# Reading a Binder Interface on an AraC-Type Domain, One Substitution at a Time

The target is an AraC-type arabinose-binding/dimerisation domain-containing protein from Bacteria.

Target sequence: MAETQNDPLLPGYSFNAHLVTGLTPIEAQGYLDFFIDRPLGMKGYILNLTIRGEGVINNHGEQFVCRPGDMLLFPPGEIHHYGRHPDASEWYHQWVYFRPRAYWHEWLNWPTIFAQTGFFRPDEQWQARFGELFGQIVDAGQGRGAIPNCWR

Starting binder sequence: MIRLTPEELARIARELGFPSPEDLEIYLARRGINVSSPGVASNSPERLEAFDRLLDLAAAVREGRPPR

Computed backbone of the complex, before any changes:
Amino acid sequence: MAETQNDPLLPGYSFNAHLVTGLTPIEAQGYLDFFIDRPLGMKGYILNLTIRGEGVINNHGEQFVCRPGDMLLFPPGEIHHYGRHPDASEWYHQWVYFRPRAYWHEWLNWPTIFAQTGFFRPDEQWQARFGELFGQIVDAGQGRGAIPNCWR
Amino acid sequence: MIRLTPEELARIARELGFPSPEDLEIYLARRGINVSSPGVASNSPERLEAFDRLLDLAAAVREGRPPR
């Protein structure tokens, strides 16, 4: 039990927010090609960025199609139901799971597409900057599969 | 530390009944197990700093102010 105090996502951990990050490269009929279904959400936030293909988000009887450049923010407890859009050959998205620092809260009040799911698509002039920053967060240089398309 | 490929993560997630590889990675990270093939780094100041900058940039763009 001594190691539970060292989990950065548990309530007893210090003020430093820690991130769990990754890339989910869904290909049609691939080994990742299934829908995520979290009817009770998660205890932390998930922020994702679509970088290739299209995903579809279903929640509260609504549907939203996310495309490259779209960012979605799922606050704690929000229902998650998403996967590759059936008409797309792929859906590549980077993601961050986190619990926020206190001063981030004003920055996390994004306009919503439905329920509490936040959405942000920056103007075209900013999309490269967001891609670069998101890639740094995912630490793509070490994995090479996470952001091979970010350094052309 | 245990490193798994994205394929291995997905197979294991499916076999164990997790909704996604994301769920498996998060579940294991909460228990101190780092299995992500690309950089699950629970104590990376560079990632925290980059994320802080991303949130500030998103706010700046939405508010019409210059980013830092």
């Amino acid at each position: 039990m001594a190691e539970t105090q060292n989990d950065p996502l548990l309530p007893g951990y210090s003020f430093n927010a820690h991130l769990v990050t990754g890339l989910t490269p869904i290909e049609a009929q691939g080994y990742l090609d299934f829908f995520i279904d979290r009817p009770l959400g998660m205890k932390g936030y998930i922020l994702n960025l679509t970088i290739r293909g299209e995903g579809v988000i279903n929640n509260h009887g609504e549907q939203f199609v996310c495309r490259p450049g779209d960012m979605l923010l799922f606050p704690p407890g929000e229902i998650h139901h998403y996967g590759r859009h059936p008409d797309a050959s792929e859906w590549y998205h980077q993601w961050v799971y986190f619990r926020p620092r206190a001063y981030w809260h004003e920055w996390l009040n994004w306009p919503t597409i439905f329920a509490q799911t936040g959405f942000f698509r920056p103007d075209e002039q900013w999309q490269a900057r967001f891609g670069e920053l998101f890639g740094q967060i995912v630490d793509a240089g070490q994995g090479r599969g996470a952001i091979p398309n970010c350094w052309r | 530390m245990i490193r798994l490929t994205p394929e291995e993560l997905a197979r294991i997630a499916r076999e164990l009944g997790f909704p996604s590889p994301e769920d498996l990675e998060i579940y294991l990270a909460r228990r101190g197990i780092n299995v992500s093939s690309p950089g699950v780094a629970s104590n990376s100041p560079e990632r925290l700093e980059a994320f802080d900058r991303l949130l500030d940039l998103a706010a700046a763009v939405r508010e019409g102010r210059p980013p830092r």

Every structure and every binding outcome here is the output of a structure prediction model; nothing has been measured in the laboratory.

## Strand 1, helix 1 and the long helix 3

What happens when a small side chain on the binder's first strand becomes a long, flexible one, as in A41M? Predicted binding is unchanged, so the starting design remains the best design so far. Ala41 only grazes the target's Leu19, and Met41 does little more, lightly touching the target's Ala17 and Leu19. Meanwhile the modelled pose shifts, and the binder's Glu22 loses both its salt bridge with the target's Arg38 and its packing on the target's Trp95. The added length probably finds no pocket to fill here.

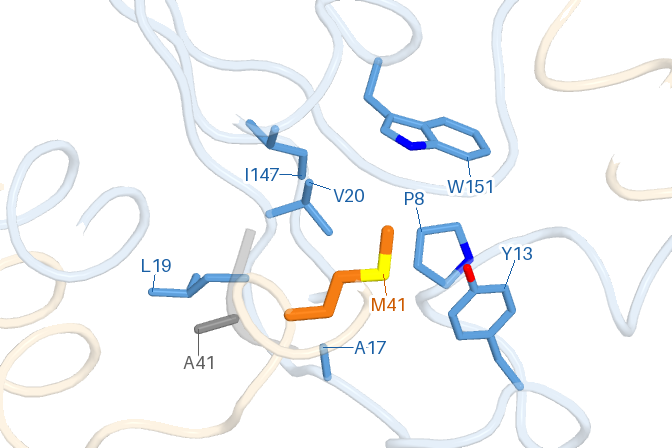
Close-up of A41M, with the old side chain in gray, the new one in orange and target residues, including Ala17 and Leu19, in blue. Throughout, dashed lines are the polar contacts of just the one model drawn; only those that persist from model to model count as bonds in the text.

Now take two substitutions in one candidate: R31Y on helix 2 and A58T on helix 3. How does the pair fare? It is predicted to be neutral, and neither change is kept. Residue 31 has no steady contact with the target as Arg or as Tyr. Ala58 sits against the target's Phe120 and Phe130; Thr58 keeps both and adds the target's Trp110. The slightly larger Thr is evidently tolerated in this aromatic setting, but the extra contact brings no predicted gain.

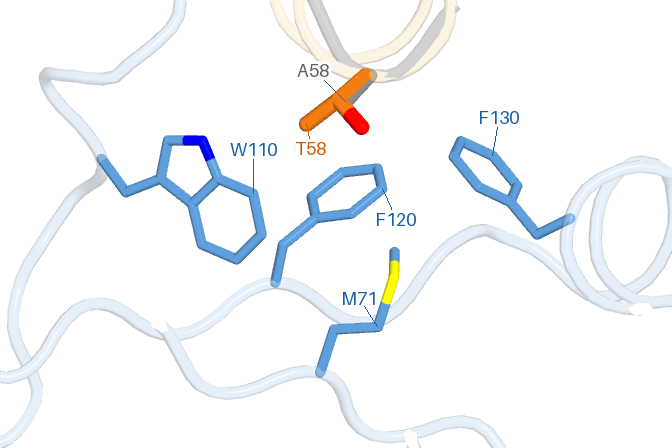
Close-up of A58T, with the target's Trp110, Phe120 and Phe130.

Can methionine serve at two separate places, with E7M on helix 1 and A50M on helix 3? Predicted binding stays level, and the best design so far is still the starting one. Glu7 rests against the target's Tyr31, and Met7 does the same. On helix 3, Ala50 makes only slight contact with the target's Leu133 and Ile137, whereas Met50 packs against the target's Gln136 and Ile137. Elsewhere, Ile26 of the binder loses its packing on the target's Val20, which may offset that local gain.

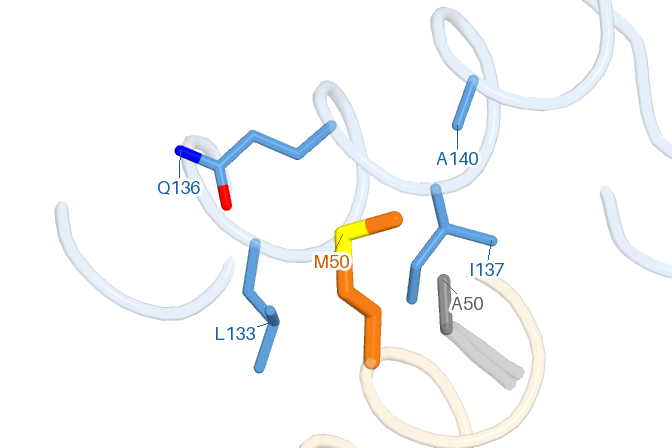
Close-up of A50M, with the target's Leu133, Gln136, Ile137 and Ala140.

What does the charge at position 7 contribute? E7Q puts the question cleanly, because it removes the charge and nearly preserves the shape. The substitution is predicted to be neutral and is not carried forward. Gln7 packs on the target's Tyr31 just as Glu7 does. A negative charge therefore seems unnecessary here, which fits a contact made by packing, with no salt bridge in the model.

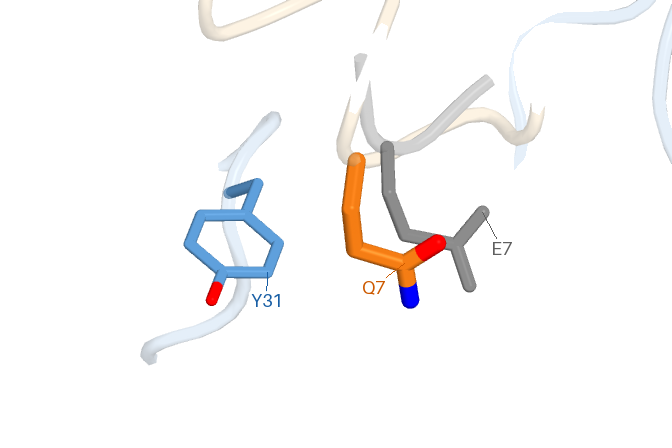
Close-up of E7Q beside the target's Tyr31.

Consider next G39N at the start of strand 1 together with R53G on helix 3: one position gains a side chain, the other loses one. What follows? No change in predicted binding, and neither substitution is retained. Gly39 brushes the target's Thr21, and Asn39 has no steady contact. Arg53 packs on the target's Leu133, and Gly53 gives that up. Since the pair costs nothing in the prediction, the Arg53 contact is probably a minor one, though two changes made together cannot settle the point.

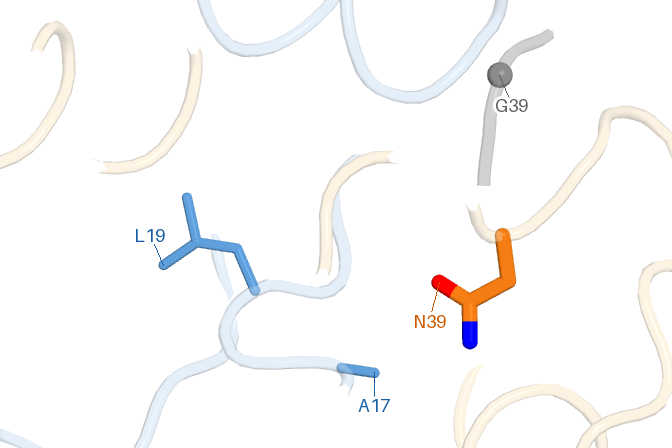
Close-up of G39N, with the old binder laid onto the new pose, near the target's Ala17 and Leu19.

## Position 22 and the neighbouring strand

Glu22, on helix 2, is one of the busiest residues in the starting interface. It forms a salt bridge with the target's Arg38, hydrogen-bonds to the target's Tyr82 and Trp95, and packs on Trp95. What if it becomes aromatic, in a candidate that pairs E22Y with S42V on strand 1? Predicted binding is unchanged, and the best design so far stands. Tyr22 loses all of those contacts and only skims the target's Leu32. Val42, by contrast, packs on the target's Phe15 and Ala17, where Ser42 had merely grazed Leu19. The pose also shifts, so it is possible, but not shown, that gains at one site cover losses at the other.

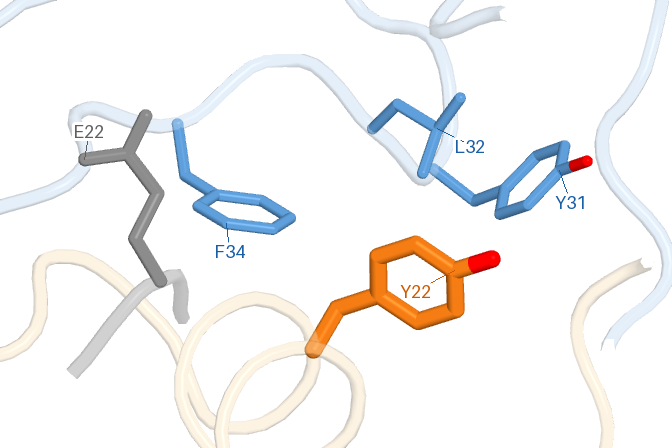
Close-up of E22Y, with the old binder laid onto the new pose, near the target's Tyr31, Leu32 and Phe34.

Does A41M behave differently when the neighbouring loop residue is trimmed as well, by N43A? The pair is predicted to be neutral and is left behind. Ala41 and Asn43 start with only faint contacts, to the target's Leu19 and His18 respectively, and Met41 and Ala43 have no steady contact at all. With so little to lose at either position, a flat result is unsurprising.

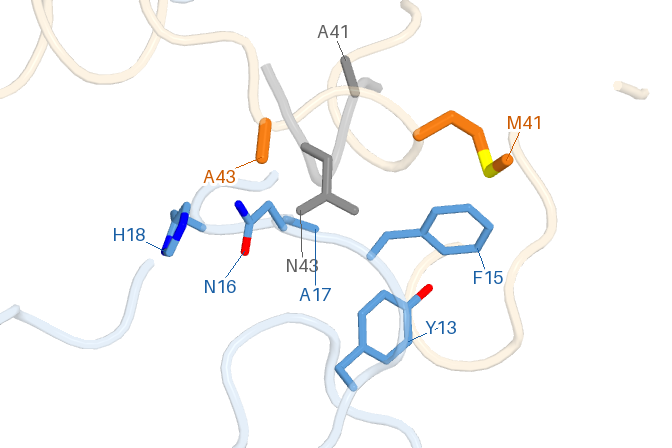
Close-up of N43A and A41M, near the target's Ala17 and His18.

Return to position 22, this time alone, with E22Q. What does exchanging the acid for its neutral, similarly shaped amide do? Predicted binding is improved, and E22Q is carried forward into the best design so far. Gln22 gives up the salt bridge with the target's Arg38 and the hydrogen bonds to Tyr82 and Trp95, yet it still hydrogen-bonds to Arg38 and packs on Trp95. One plausible reading is that a neutral polar side chain is easier to bury than a charged one while still meeting Arg38. The contact list alone, which is shorter than before, would not have forecast the gain.

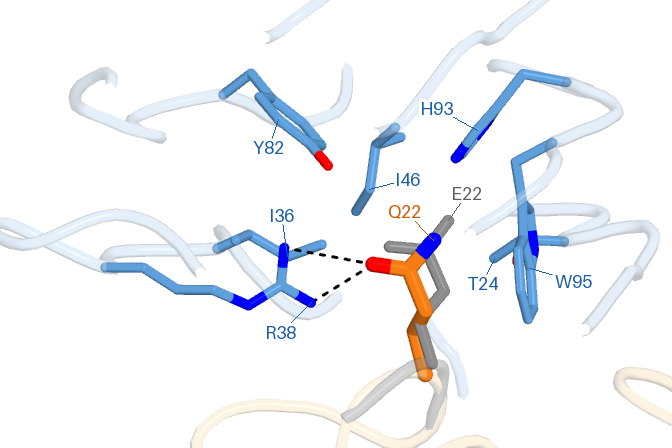
Close-up of E22Q, with the target's Arg38, Tyr82 and Trp95 among the residues drawn.

## Helix 3 and the loops beside it

How much bulk can position 50 hold? A50W replaces the smallest of the helix-friendly side chains with the largest natural one. Predicted binding is reduced, and Ala50 stays. Locally the contacts look richer: Trp50 packs on the target's Leu133, Gln136, Ile137 and Ala140, most of which Ala50 only touches. But helix 1 pays, as Ala10 loses its packing on the target's Tyr31 and Arg14 its packing on the target's Phe34. The likely inference is that the large ring displaces more than it adds; the slimmer Met50, tried earlier beside E7M, carried no predicted penalty.

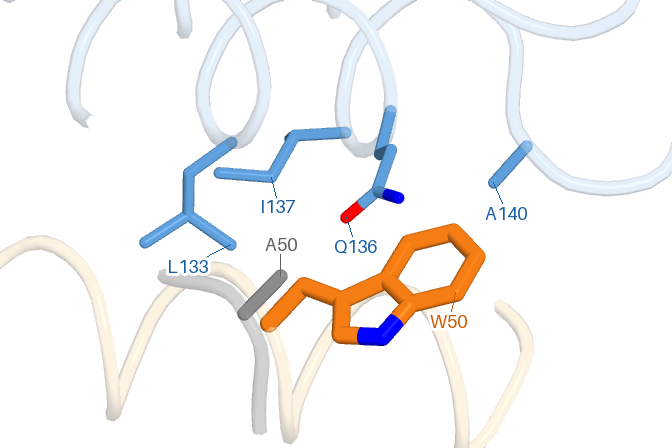
Close-up of A50W, with the target's Leu133, Gln136, Ile137 and Ala140.

What if the loop after helix 1 gains a positive charge through G17R, while strand 1 again receives S42V? Predicted binding holds steady, and neither change is adopted. Residue 17 has no steady contact as Gly or as Arg. Val42 lightly meets the target's His18 in place of Leu19, without the firmer packing seen in its earlier outing. Arg14 loses its packing on the target's Phe34, but the prediction does not register a cost.

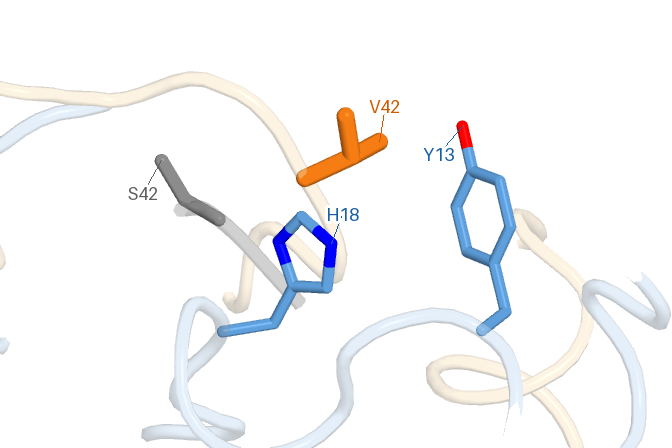
Close-up of S42V, near the target's Tyr13 and His18.

The loop leading into strand 1 comes next, with S37A and P38L together. What do a smaller residue and a greasier one do there? Predicted binding is greatly improved, and both substitutions join E22Q in the best design so far. Ser37 had packed on the target's Gln142, and Ala37 has no steady contact. Pro38 had only grazed the target's Thr21 and Gln142; Leu38 packs on the target's Leu32 and shares a backbone-to-backbone hydrogen bond with the target's Leu23. The binder's Ser20 also regains a hydrogen bond to the target's Arg38. The hydrophobic match between Leu38 and Leu32 probably helps, but no candidate separates the two substitutions, so the credit remains shared.

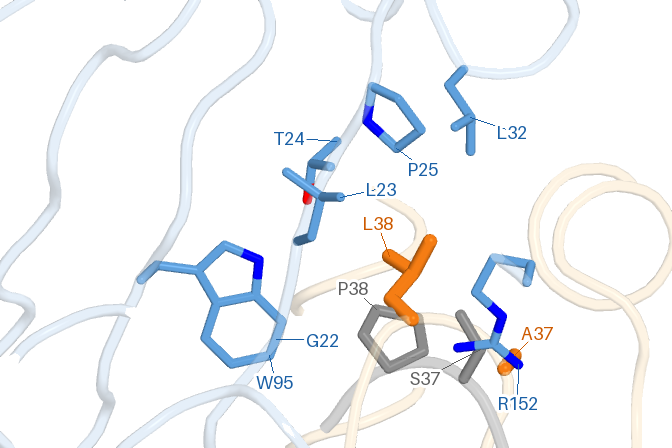
Close-up of P38L and S37A, with the target's Leu23 and Leu32 among the residues drawn.

Can strand 1 take a branched, greasy side chain on its own, as in S42I? The substitution is predicted to be strongly deleterious, and Ser42 is kept. Ile42 makes only slight contact with the target's Asn16 and Leu19. A few contacts appear elsewhere, but Ala13 loses its packing on the target's Phe34, and Arg14 its hydrogen bond to the backbone of the target's Tyr31. These changes do not fully explain so large a drop. Greasiness alone is a poor explanation, because Val42 was neutral in two earlier pairs, although those were built on earlier versions of the binder.

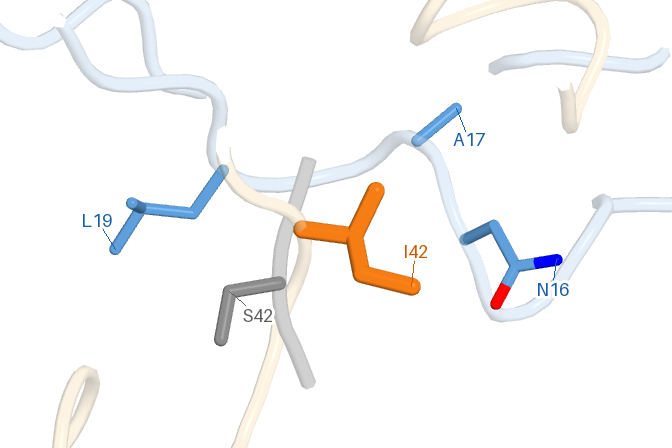
Close-up of S42I, near the target's Asn16, Ala17 and Leu19.

## The start of helix 2 and the far side of helix 3

Is packing enough at position 22, or does polarity matter? One candidate combines Q22L with R62Y near the end of helix 3. Predicted binding is greatly reduced, and both are dropped. Leu22 has no steady contact, losing the hydrogen bond to the target's Arg38 and the packing on Trp95. Tyr62, on the other hand, packs on the target's Trp110 as well as Pro111, which Arg62 already touched. The pose shifts too. Leucine's inability to hydrogen-bond through its side chain is a reasonable suspect, but the pairing leaves the cause open.

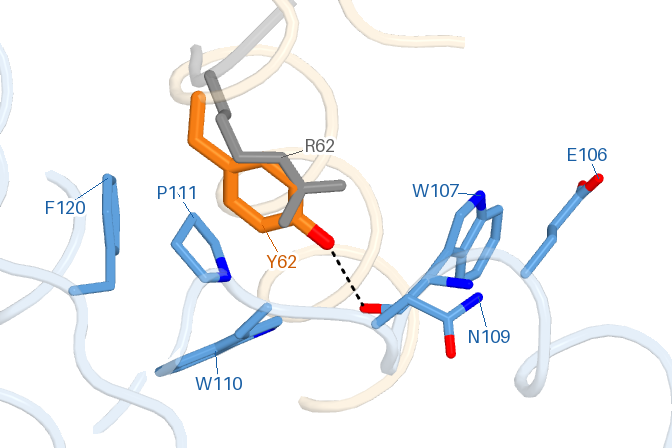
Close-up of R62Y, with the target's Trp110 and Pro111 among the residues drawn.

What does the small hydroxyl side chain of Ser20, just before helix 2, contribute? S20G removes it and changes nothing else. Predicted binding is reduced, and Ser20 stays. Ser20 hydrogen-bonds to the target's Arg38 and packs on the target's Phe34 and Ile36; Gly20 loses the hydrogen bond and just skims the other two. Contacts from helix 1 to the target's Tyr31 and Phe34 fall away as well. Glycine has no side chain with which to replace that polar contact, which probably accounts for part of the loss.

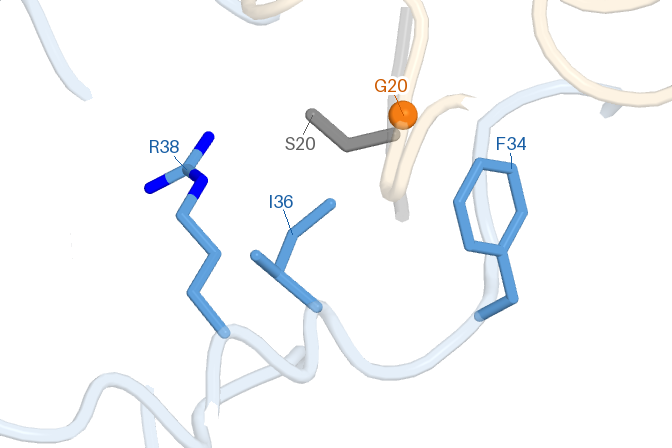
Close-up of S20G, with the target's Phe34, Ile36 and Arg38.

Now two large aromatics arrive together: P21F at the start of helix 2 and D52W in the middle of helix 3. How does the interface respond? The pair is predicted to be strongly deleterious, and the best design so far is untouched. Pro21 packs on the target's Leu32 and Phe34, while Phe21 has no steady contact. Asp52 hydrogen-bonds to the target's Tyr103 and Trp104; Trp52 packs on Trp107 instead. The pose shifts, and helix 1 loses its hold on Tyr31 and Phe34. Excess size is a likely problem, though at which of the two positions cannot be said.

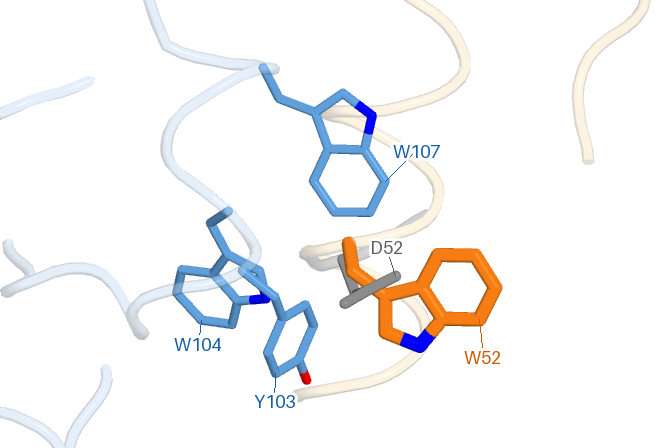
Close-up of D52W, with the target's Tyr103, Trp104 and Trp107.

What of two gentler-looking exchanges, P19M in the loop before helix 2 and L54I on helix 3? Predicted binding is again greatly reduced, and neither is accepted. Ile54 keeps all of Leu54's partners on the target: Phe130, Leu133, Phe134 and Ile137. Met19, however, packs on the target's Asp37 where Pro19 packed on Arg38, and the binder's Ser20 and Asp23 lose contacts with Arg38 as the pose shifts. The disturbance around Arg38 hints at position 19, but the pair leaves that unproven.

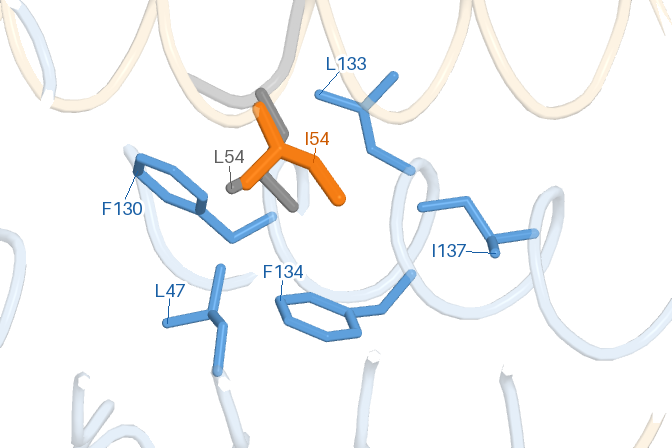
Close-up of L54I, with the target's Phe130, Leu133, Phe134 and Ile137 among the residues drawn.

The overall best design therefore carries E22Q, S37A and P38L, and its predicted binding is greatly improved over the start.

Final binder sequence: MIRLTPEELARIARELGFPSPQDLEIYLARRGINVSALGVASNSPERLEAFDRLLDLAAAVREGRPPR

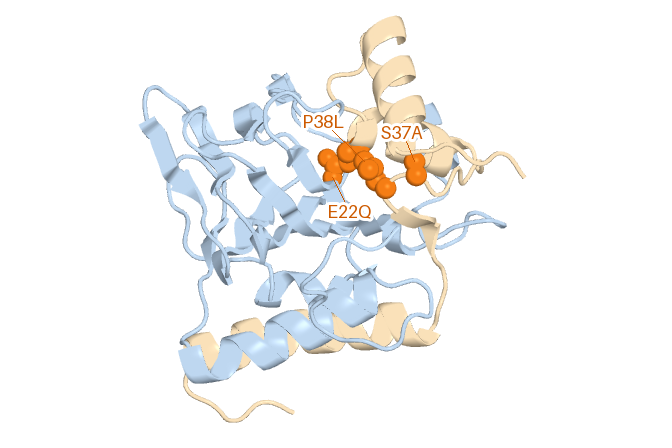
The whole final complex, with the target in pale blue, the binder in pale orange and the side chains that differ from the start as orange spheres.

## What this target wants from a binder

The predictions favor a polar cluster around the target's Arg38. Position 20 wants a small hydroxyl side chain, since glycine alone lowers predicted binding. Position 22 does best with neutral, hydrogen-bonding Gln; Glu is predicted to be weaker, Tyr brought no gain in its pair, and Leu appeared in a pair that fared much worse. Asp23 supplies a salt bridge to Arg38 in the final model, though it was never varied.

Beside this cluster, the predictions favor Leu38 against the target's Leu32, together with Ala37, as a pair whose shares are unknown. Pro19 and Pro21 are best left alone, with the caution that each was changed only alongside another residue.

Helix 3 supplies the broad greasy face. Phe51, Leu54, Leu55 and Leu57 meet the target's hydrophobic and aromatic residues, while Asp52 adds hydrogen bonds to Tyr103 and Trp104. Large hydrophobic side chains suit that face, but position 50 at its edge favors something small: Trp is predicted to hurt, and Met at best to be tolerated.

On strand 1, Ser42 is the safer choice over Ile. Positions 7 and 41 look permissive, so they offer little leverage. Above all, the predictions advise against judging a substitution by its local contacts alone: Trp50 gains neighbours and loses predicted binding, while Gln22 loses some and improves it.